# Reading the interface of a minibinder for inorganic pyrophosphatase

The binder covers a mostly helical patch of a Mycoplasmatota inorganic pyrophosphatase, along with a neighboring strand and loop. The surface mixes hydrophobic side chains, charged groups and accessible backbone, and the 68-residue binder meets it with helices 1 and 3.

Target sequence: MKLNVTIEIPKNSNIKYEYDRATKEIMVDRILHGSMVYPHNYGFLKEALDYDGDELDVLVFADQAFQPGIKVPARVLGAMKMIDGGETDTKLLAVIDVDPRYKHINNFKDIPLHWLAEVQDFFENYKNLQNKKVKILGFEDEIWAQKEYEECVLLMKEYGHLKKDEFVTKMMKERPEKYIK

Starting binder: QREEFTPEEKAAYFDLMNKAVAARAEGESRAAIESLIADVQRLRRRDLSRELRRQLEDIEAYLRRRLQ

This is the structural model for those sequences.
């Protein structure tokens, strides 16, 4: 599955850039409190709503750091499931589609295990100085990731007009299994 | 020999892969990684698809590097 990912946070950045849907601007949300940096390019899909009330997030594997606001073509390889602040937070895992050096990475099984370990380590620990708990539930393949993407596209169509808090409150009542403690 | 995972093989792969990736050094950290290596080796003794055999080899090599 190929998608166009809007980049928010470049590979190796400790600056958490964030897209504001209302203003259509990318702003500095914060500087990370700890010494960790994002291990890979981090972005989102404008067409897909995740259960945390934000757009569905994507990590994009590449050698280069991409500028905030740039769209990149990526091939989806799988997903990482996590709970952050009591909300479901799914990260799709993808690889840059326009680099011939990565033409051999097409399935979840092609991802180096150490890259998965770095991603899990980063998300579990980057908020430690903020006293915020993140729980990684595990990884899924490209088939699961496609199903999750399609669900999130439908959620955007049905509920994209709701404010974040209204959407999360509604989904906690209707789909409580997505908000496991 | 089969080339691709069966559904049972896919579940076993993800179980061992998730445990290997999540493994952290705490207290008796070496013993936990050695236990995972033993679990991988036990599964490798079975009649497996070629894909599962390749992936278990990669998981074991990854875990052994974590001990060094």
């Amino acid at each position: 599955m190929k998608l166009n990912v809007t980049i928010e946070i470049p590979k190796n950045s400790n600056i958490k850039y964030e897209y504001d849907r209302a203003t259509k601007e990318i702003m500095v949300d914060r500087i990370l409190h700890g010494s960790m940096v994002y291990p890979h390019n981090y972005g989102f899909l404008k067409e897909a709503l995740d259960y945390d009330g934000d757009e569905l997030d994507v990590l994009v594997f590449a050698d280069q750091a991409f500028q905030p606001g740039i769209k990149v073509p990526a091939r989806v390889l799988g997903a990482m499931k996590m709970i952050d602040g009591g909300e479901t937070d799914t990260k799709l895992l993808a690889v840059i589609d326009v680099d011939p050096r990565y033409k051999h990475i097409n399935n979840f099984k092609d991802i180096p295990l150490h890259w998965l370990a770095e991603v899990q380590d980063f998300f579990e620990n980057y908020k430690n100085l903020q006293n915020k708990k993140v729980k990684i539930l595990g990884f899924e393949d490209e088939i699961w990731a496609q199903k999750e993407y399609e669900e999130c596209v439908l959620l955007m169509k049905e509920y994209g007009h709701l404010k974040k808090d209204e959407f999360v409150t509604k989904m906690m009542k209707e789909r409580p299994e997505k908000y496991i403690k | 020999q089969r080339e691709e995972f069966t559904p049972e093989e896919k579940a076993a792969y993800f179980d061992l892969m998730n445990k290997a990736v999540a493994a952290r050094a705490e207290g008796e950290s070496r013993a936990a990684i050695e236990s995972l290596i033993a679990d991988v080796q036990r599964l490798r003794r079975r009649d497996l698809s070629r894909e599962l055999r390749r992936q278990l080899e990669d998981i074991e090599a990854y875990l052994r590097r974590r001990l060094q």

All structures and binding outcomes here are computational estimates, and none has been measured. Each mutant is compared with the baseline, the best design so far. Residues numbered above 100 belong to the target, and the rest to the binder.

## 1. V21I+Q55F

V21 on helix 1 sits against target L116, A117 and F139, while Q55 on helix 3 grazes K109. The pair is predicted to compromise affinity for the target.

The model cannot place this mutant reliably, so there are no new contacts to read. Isoleucine may crowd a snug site, but the phenylalanine could equally be responsible.

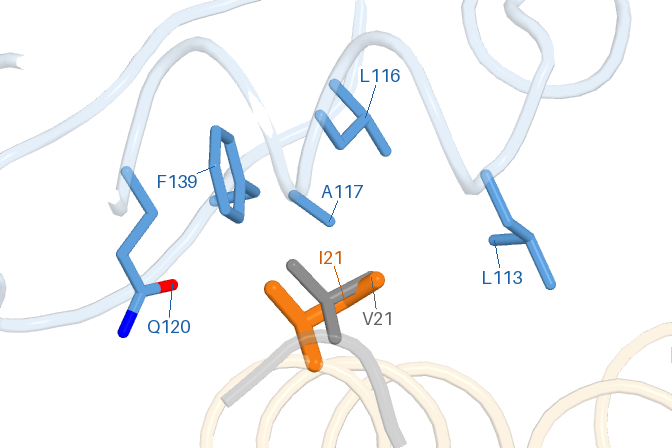
V21I near target L113, L116, A117, Q120 and F139, with the old side chain gray, the new one orange and target residues blue. Here and below, any dashes link polar atoms that lie close in one sampled model; the text goes by what most predictions agree on, which may be fewer bonds.

## 2. N18Q+Q55K

N18 on helix 1 hydrogen-bonds to the backbone of target F139, and Q55 has only its marginal contact with K109. According to the prediction, these substitutions make the binder worse at holding the target.

Q18 keeps the hydrogen bond and leans on G138 and F139, while K55 bonds to the K109 backbone. The added contacts don't explain the loss, though a longer, more flexible amide or a lysine near another lysine might carry a cost.

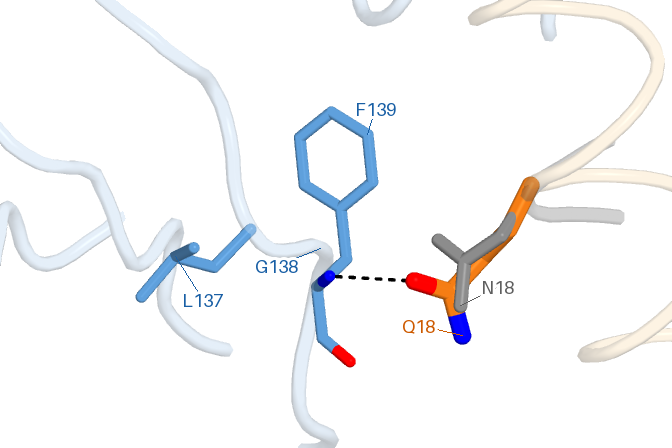
N18Q beside target L137, G138 and F139.

## 3. A22L+Y62F

A22 on helix 1 just reaches target Q120, and Y62 on helix 3 lies against L113 and A117. The modelled interaction gains strength, and this mutant becomes the baseline.

L22 contacts Q120 and I136, F62 keeps the tyrosine's partners, and N18 now touches G138. Leucine may fill space, or losing the hydroxyl may suit the nonpolar surface under position 62. This mutant cannot separate the two.

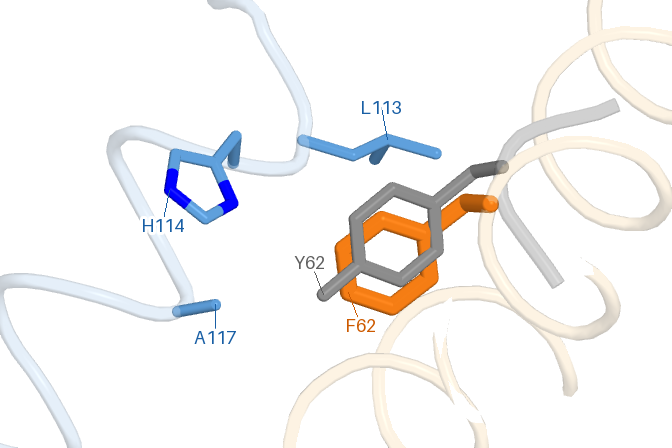
Y62F beside target L113, H114 and A117.

## 4. F14L

F14 on helix 1 spreads across target F108, F139, E140 and D141. The substitution is predicted to leave affinity about the same, so the baseline stays.

L14 retains only F108 and D141. Nearby, Y13 reaches F108, M17 trades F139 for L113, and K10 adds a salt bridge to E142. These adjustments may offset the missing ring.

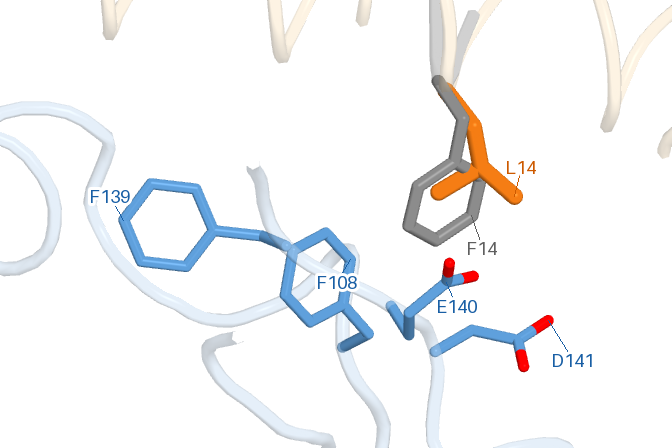
F14L beside target F108, F139, E140 and D141.

## 5. Y13H

Y13 on helix 1 rests against target K109. According to the prediction, histidine makes the binder worse at holding the target, and it is not kept.

H13 still touches K109, but K10 loses its salt bridge to D141. M17 shifts from F139 to L113, and L22 reaches G138. The smaller, more polar ring plausibly supports this end of the helix less well.

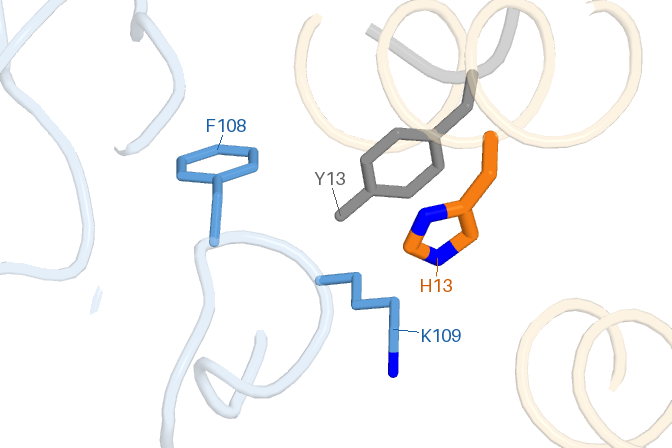
Y13H beside target F108 and K109.

## 6. L22N+R66F

L22 contacts target Q120 and I136, while R66 on helix 3 brushes A117. The computed interaction is far weaker than the baseline's.

N22 hydrogen-bonds to Q120 but gives up I136, F66 finds no lasting partner, and Y13 loses K109. An amide could be costly to bury here, and an unpartnered phenylalanine offers nothing in return, but the blame cannot be divided.

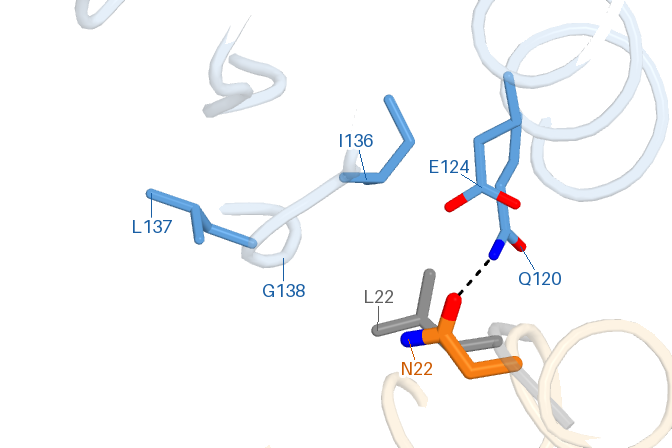
L22N beside target Q120, E124, I136, L137 and G138.

## 7. F14L+E26R

F14 covers target F108 and F139 through D141, while E26 on helix 1 has no consistent target contact. The pair boosts predicted affinity, and both substitutions enter the baseline.

R26 lies against E124, forms a salt bridge with it and hydrogen-bonds to the I136 backbone. L14 keeps only F108. Y13 gains F108 and the L22 backbone bonds to Q120, while M17 swaps F139 for L113 and N18 loses G138.

Since F14L alone is neutral on the same baseline, arginine is the likely source of the gain. It replaces a negative charge near an acidic target residue with a long, positive hydrogen-bond donor.

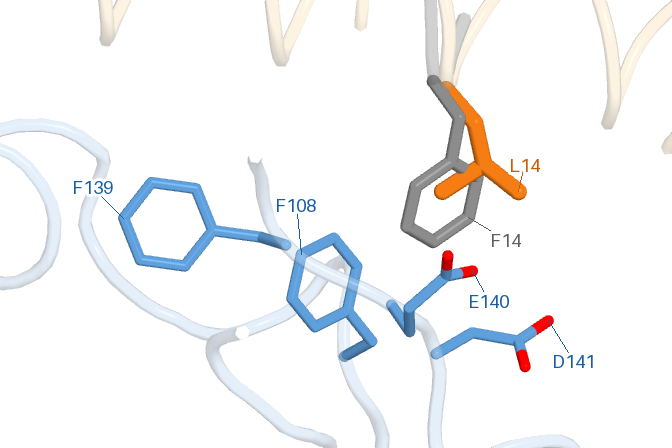
F14L beside target F108, F139, E140 and D141.

## 8. R26A+D39F

R26 engages target E124 and the I136 backbone, whereas D39 on helix 2 has no regular partner on the target. According to the prediction, this mutant holds the target less well.

A26 merely skims Q120, the L22 backbone loses its bond to Q120, and F39 stays off the interface. Removing arginine's polar contacts is the simplest explanation, though D39F could affect the binder itself.

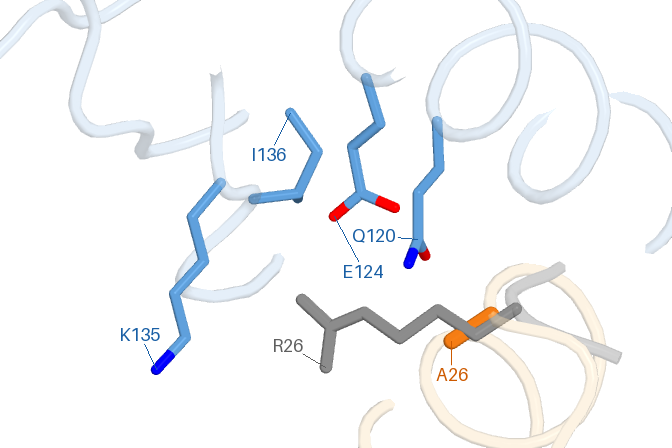
R26A beside target Q120, E124, K135 and I136.

## 9. L22A

L22 touches target I136 and bonds to Q120 through its backbone. With the original alanine restored, the modelled interaction gains strength, making this the new baseline.

A22 has only slight contact with Q120, while N18 regains G138. Perhaps the smaller side chain lets helix 1 settle against the strand. Leucine is unhelpful with R26 present, which hints that Y62F drove the gain in mutant 3, although the background has since changed.

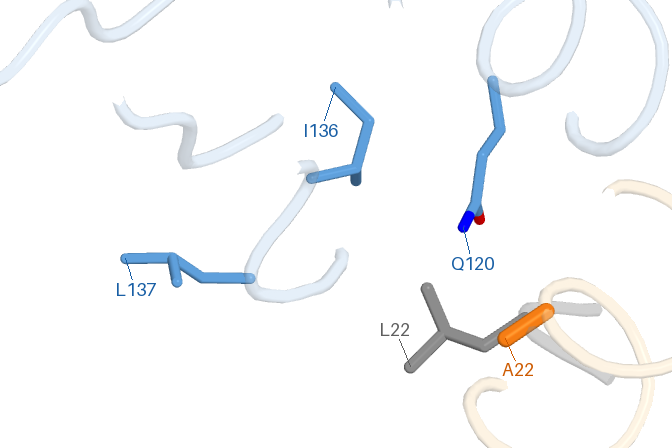
L22A beside target Q120, I136 and L137.

## 10. Y13H+D58E

Y13 now lies against both target F108 and K109, and D58 on helix 3 grazes L113. The pair is predicted to compromise affinity.

H13 has no persistent target contact, and E58 remains marginal. Q55 meets K109 and bonds to its backbone, but binder R54 also approaches that lysine, bringing like charges together. Lost tyrosine packing is a likely contributor, consistent with mutant 5.

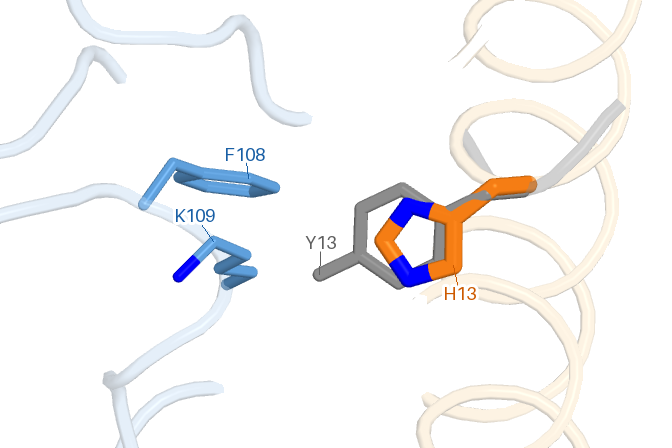
Y13H beside target F108 and K109.

## 11. K10L

K10 on helix 1 contacts target D141 and forms a salt bridge with it. According to the prediction, leucine leaves the binder with a poorer hold.

L10 scarcely reaches D141. With no other contact changes, the lost charge pair is the likely cause, since a hydrocarbon side chain offers a carboxylate little.

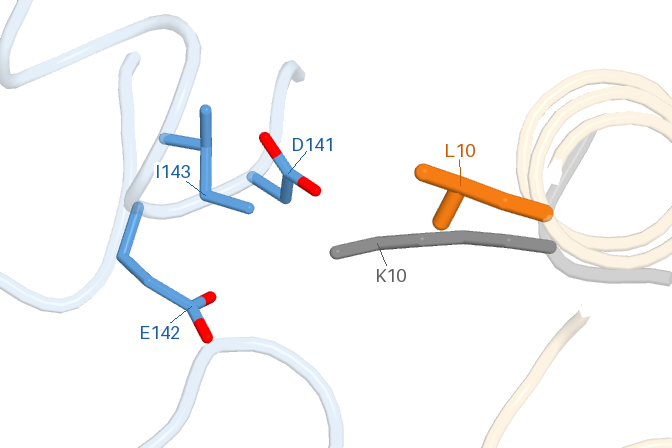
K10L beside target D141, E142 and I143.

## 12. Y13H+L43V

Y13 covers target F108 and K109, while L43 on helix 2 makes no sustained target contact. The computed interaction loses strength against the baseline.

H13 keeps K109 but not F108, and V43 stays off the target. A25 loses A117, while M17 gains L116 and Q55 bonds to the K109 backbone. Histidine again seems a poor stand-in for tyrosine, though valine might also disturb helix 2.

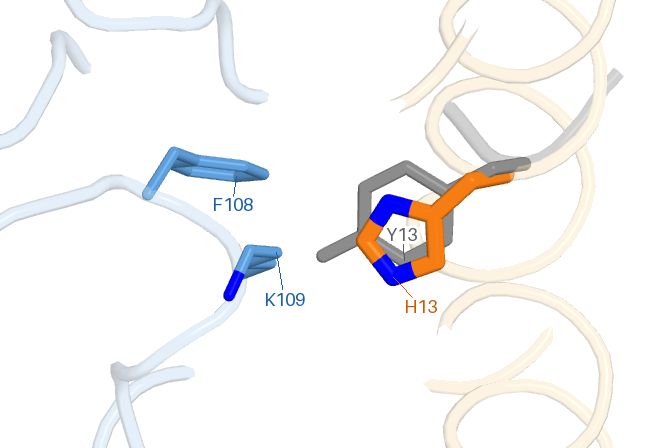
Y13H beside target F108 and K109.

## 13. R26Q+E51I

R26 links target E124 and the I136 backbone. E51 on helix 3 lies against K109 and forms a salt bridge with it. The substitutions lower predicted affinity.

Q26 hydrogen-bonds to E124 but misses I136, I51 touches K109 without a charge to match it, and K10 loses its packing against D141. Neutralizing either position could account for the drop.

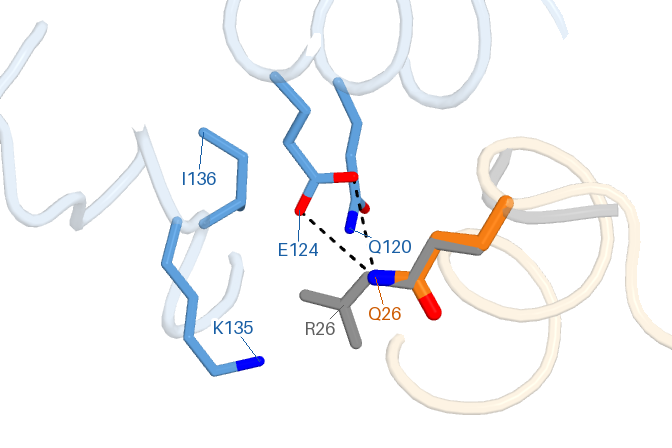
R26Q beside target Q120, E124, K135 and I136.

## 14. L14N+E51L

L14 contacts target F108, and E51 pairs with K109. According to the prediction, the mutant is worse at holding the target.

N14 disengages, and L51 keeps contact with K109 but no salt bridge. Y13 loses F108 and K109, and K10 loses its packing against D141. A polar side chain probably suits F108 poorly, though the missing charge may matter too.

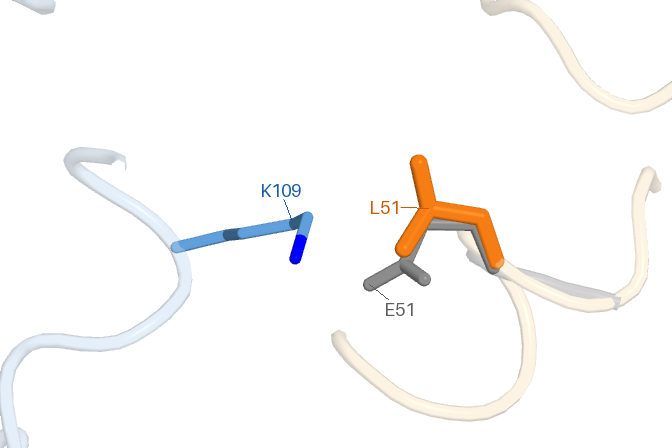
E51L beside target K109.

## 15. N18Y+F62D

N18 touches target G138 and F139 and bonds to the F139 backbone, while F62 covers L113, H114 and A117. The modelled interaction falls far below the baseline in strength.

Y18 stretches along I136 through F139 and bonds to the I136 backbone instead. D62 retains only L113. V21 gains L113 and Q120, and R24 bonds to H114, suggesting a shifted fit. A carboxylate on a largely nonpolar surface is a plausible penalty, but the bulky tyrosine may contribute.

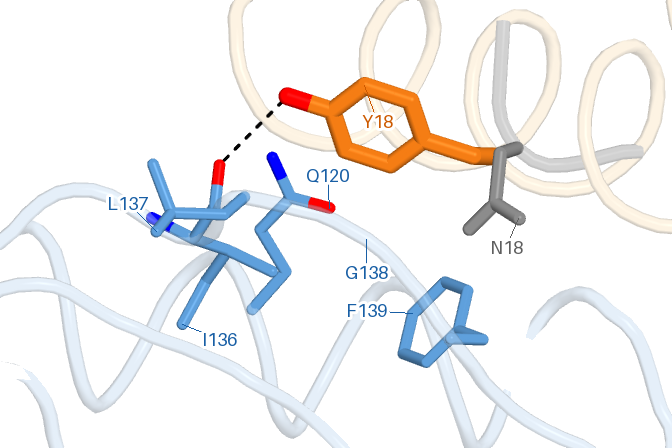
N18Y beside target Q120, I136, L137, G138 and F139.

## What this target wants from a binder

The best design is mutant 9, which carries F14L+E26R+Y62F relative to the start and is predicted to bind far better, with a confidently modelled interface.

Final binder: QREEFTPEEKAAYLDLMNKAVAARARGESRAAIESLIADVQRLRRRDLSRELRRQLEDIEAFLRRRLQ

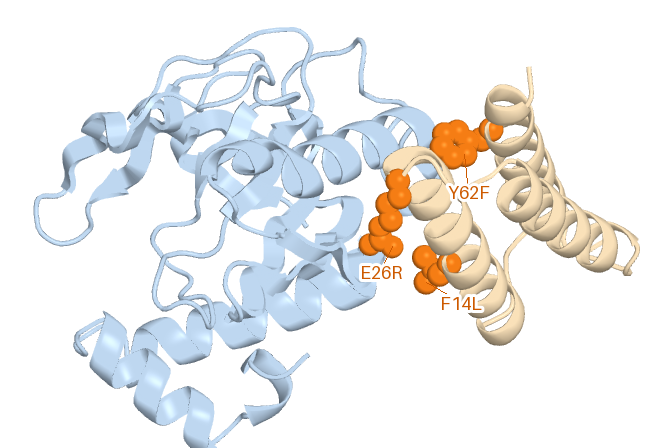
The final complex, with the target pale blue, the binder pale orange and side chains that differ from the start as orange spheres.

The predictions favor a hydrophobic center. Binder Y13, L14 and M17 gather around target F108, V21 meets L116 and A117, and M17, I59 and F62 cover L113. A25 lies close against A117, Q120 and D121. Position 14 accepts leucine or phenylalanine, position 13 prefers tyrosine to histidine, and position 22 does better with alanine than leucine once R26 is present.

Around that center, they favor matched polar groups: K10 with target D141, R26 with E124 and the I136 backbone, E51 with K109, and N18 with the F139 backbone. K10 is the only one of these tested entirely alone.

Avoid neutralizing those charges, and be wary of polar side chains at 14 or 62 and extra bulk at 18 or 21, though those warnings come from paired substitutions. Extra contacts do not by themselves mean better predicted binding.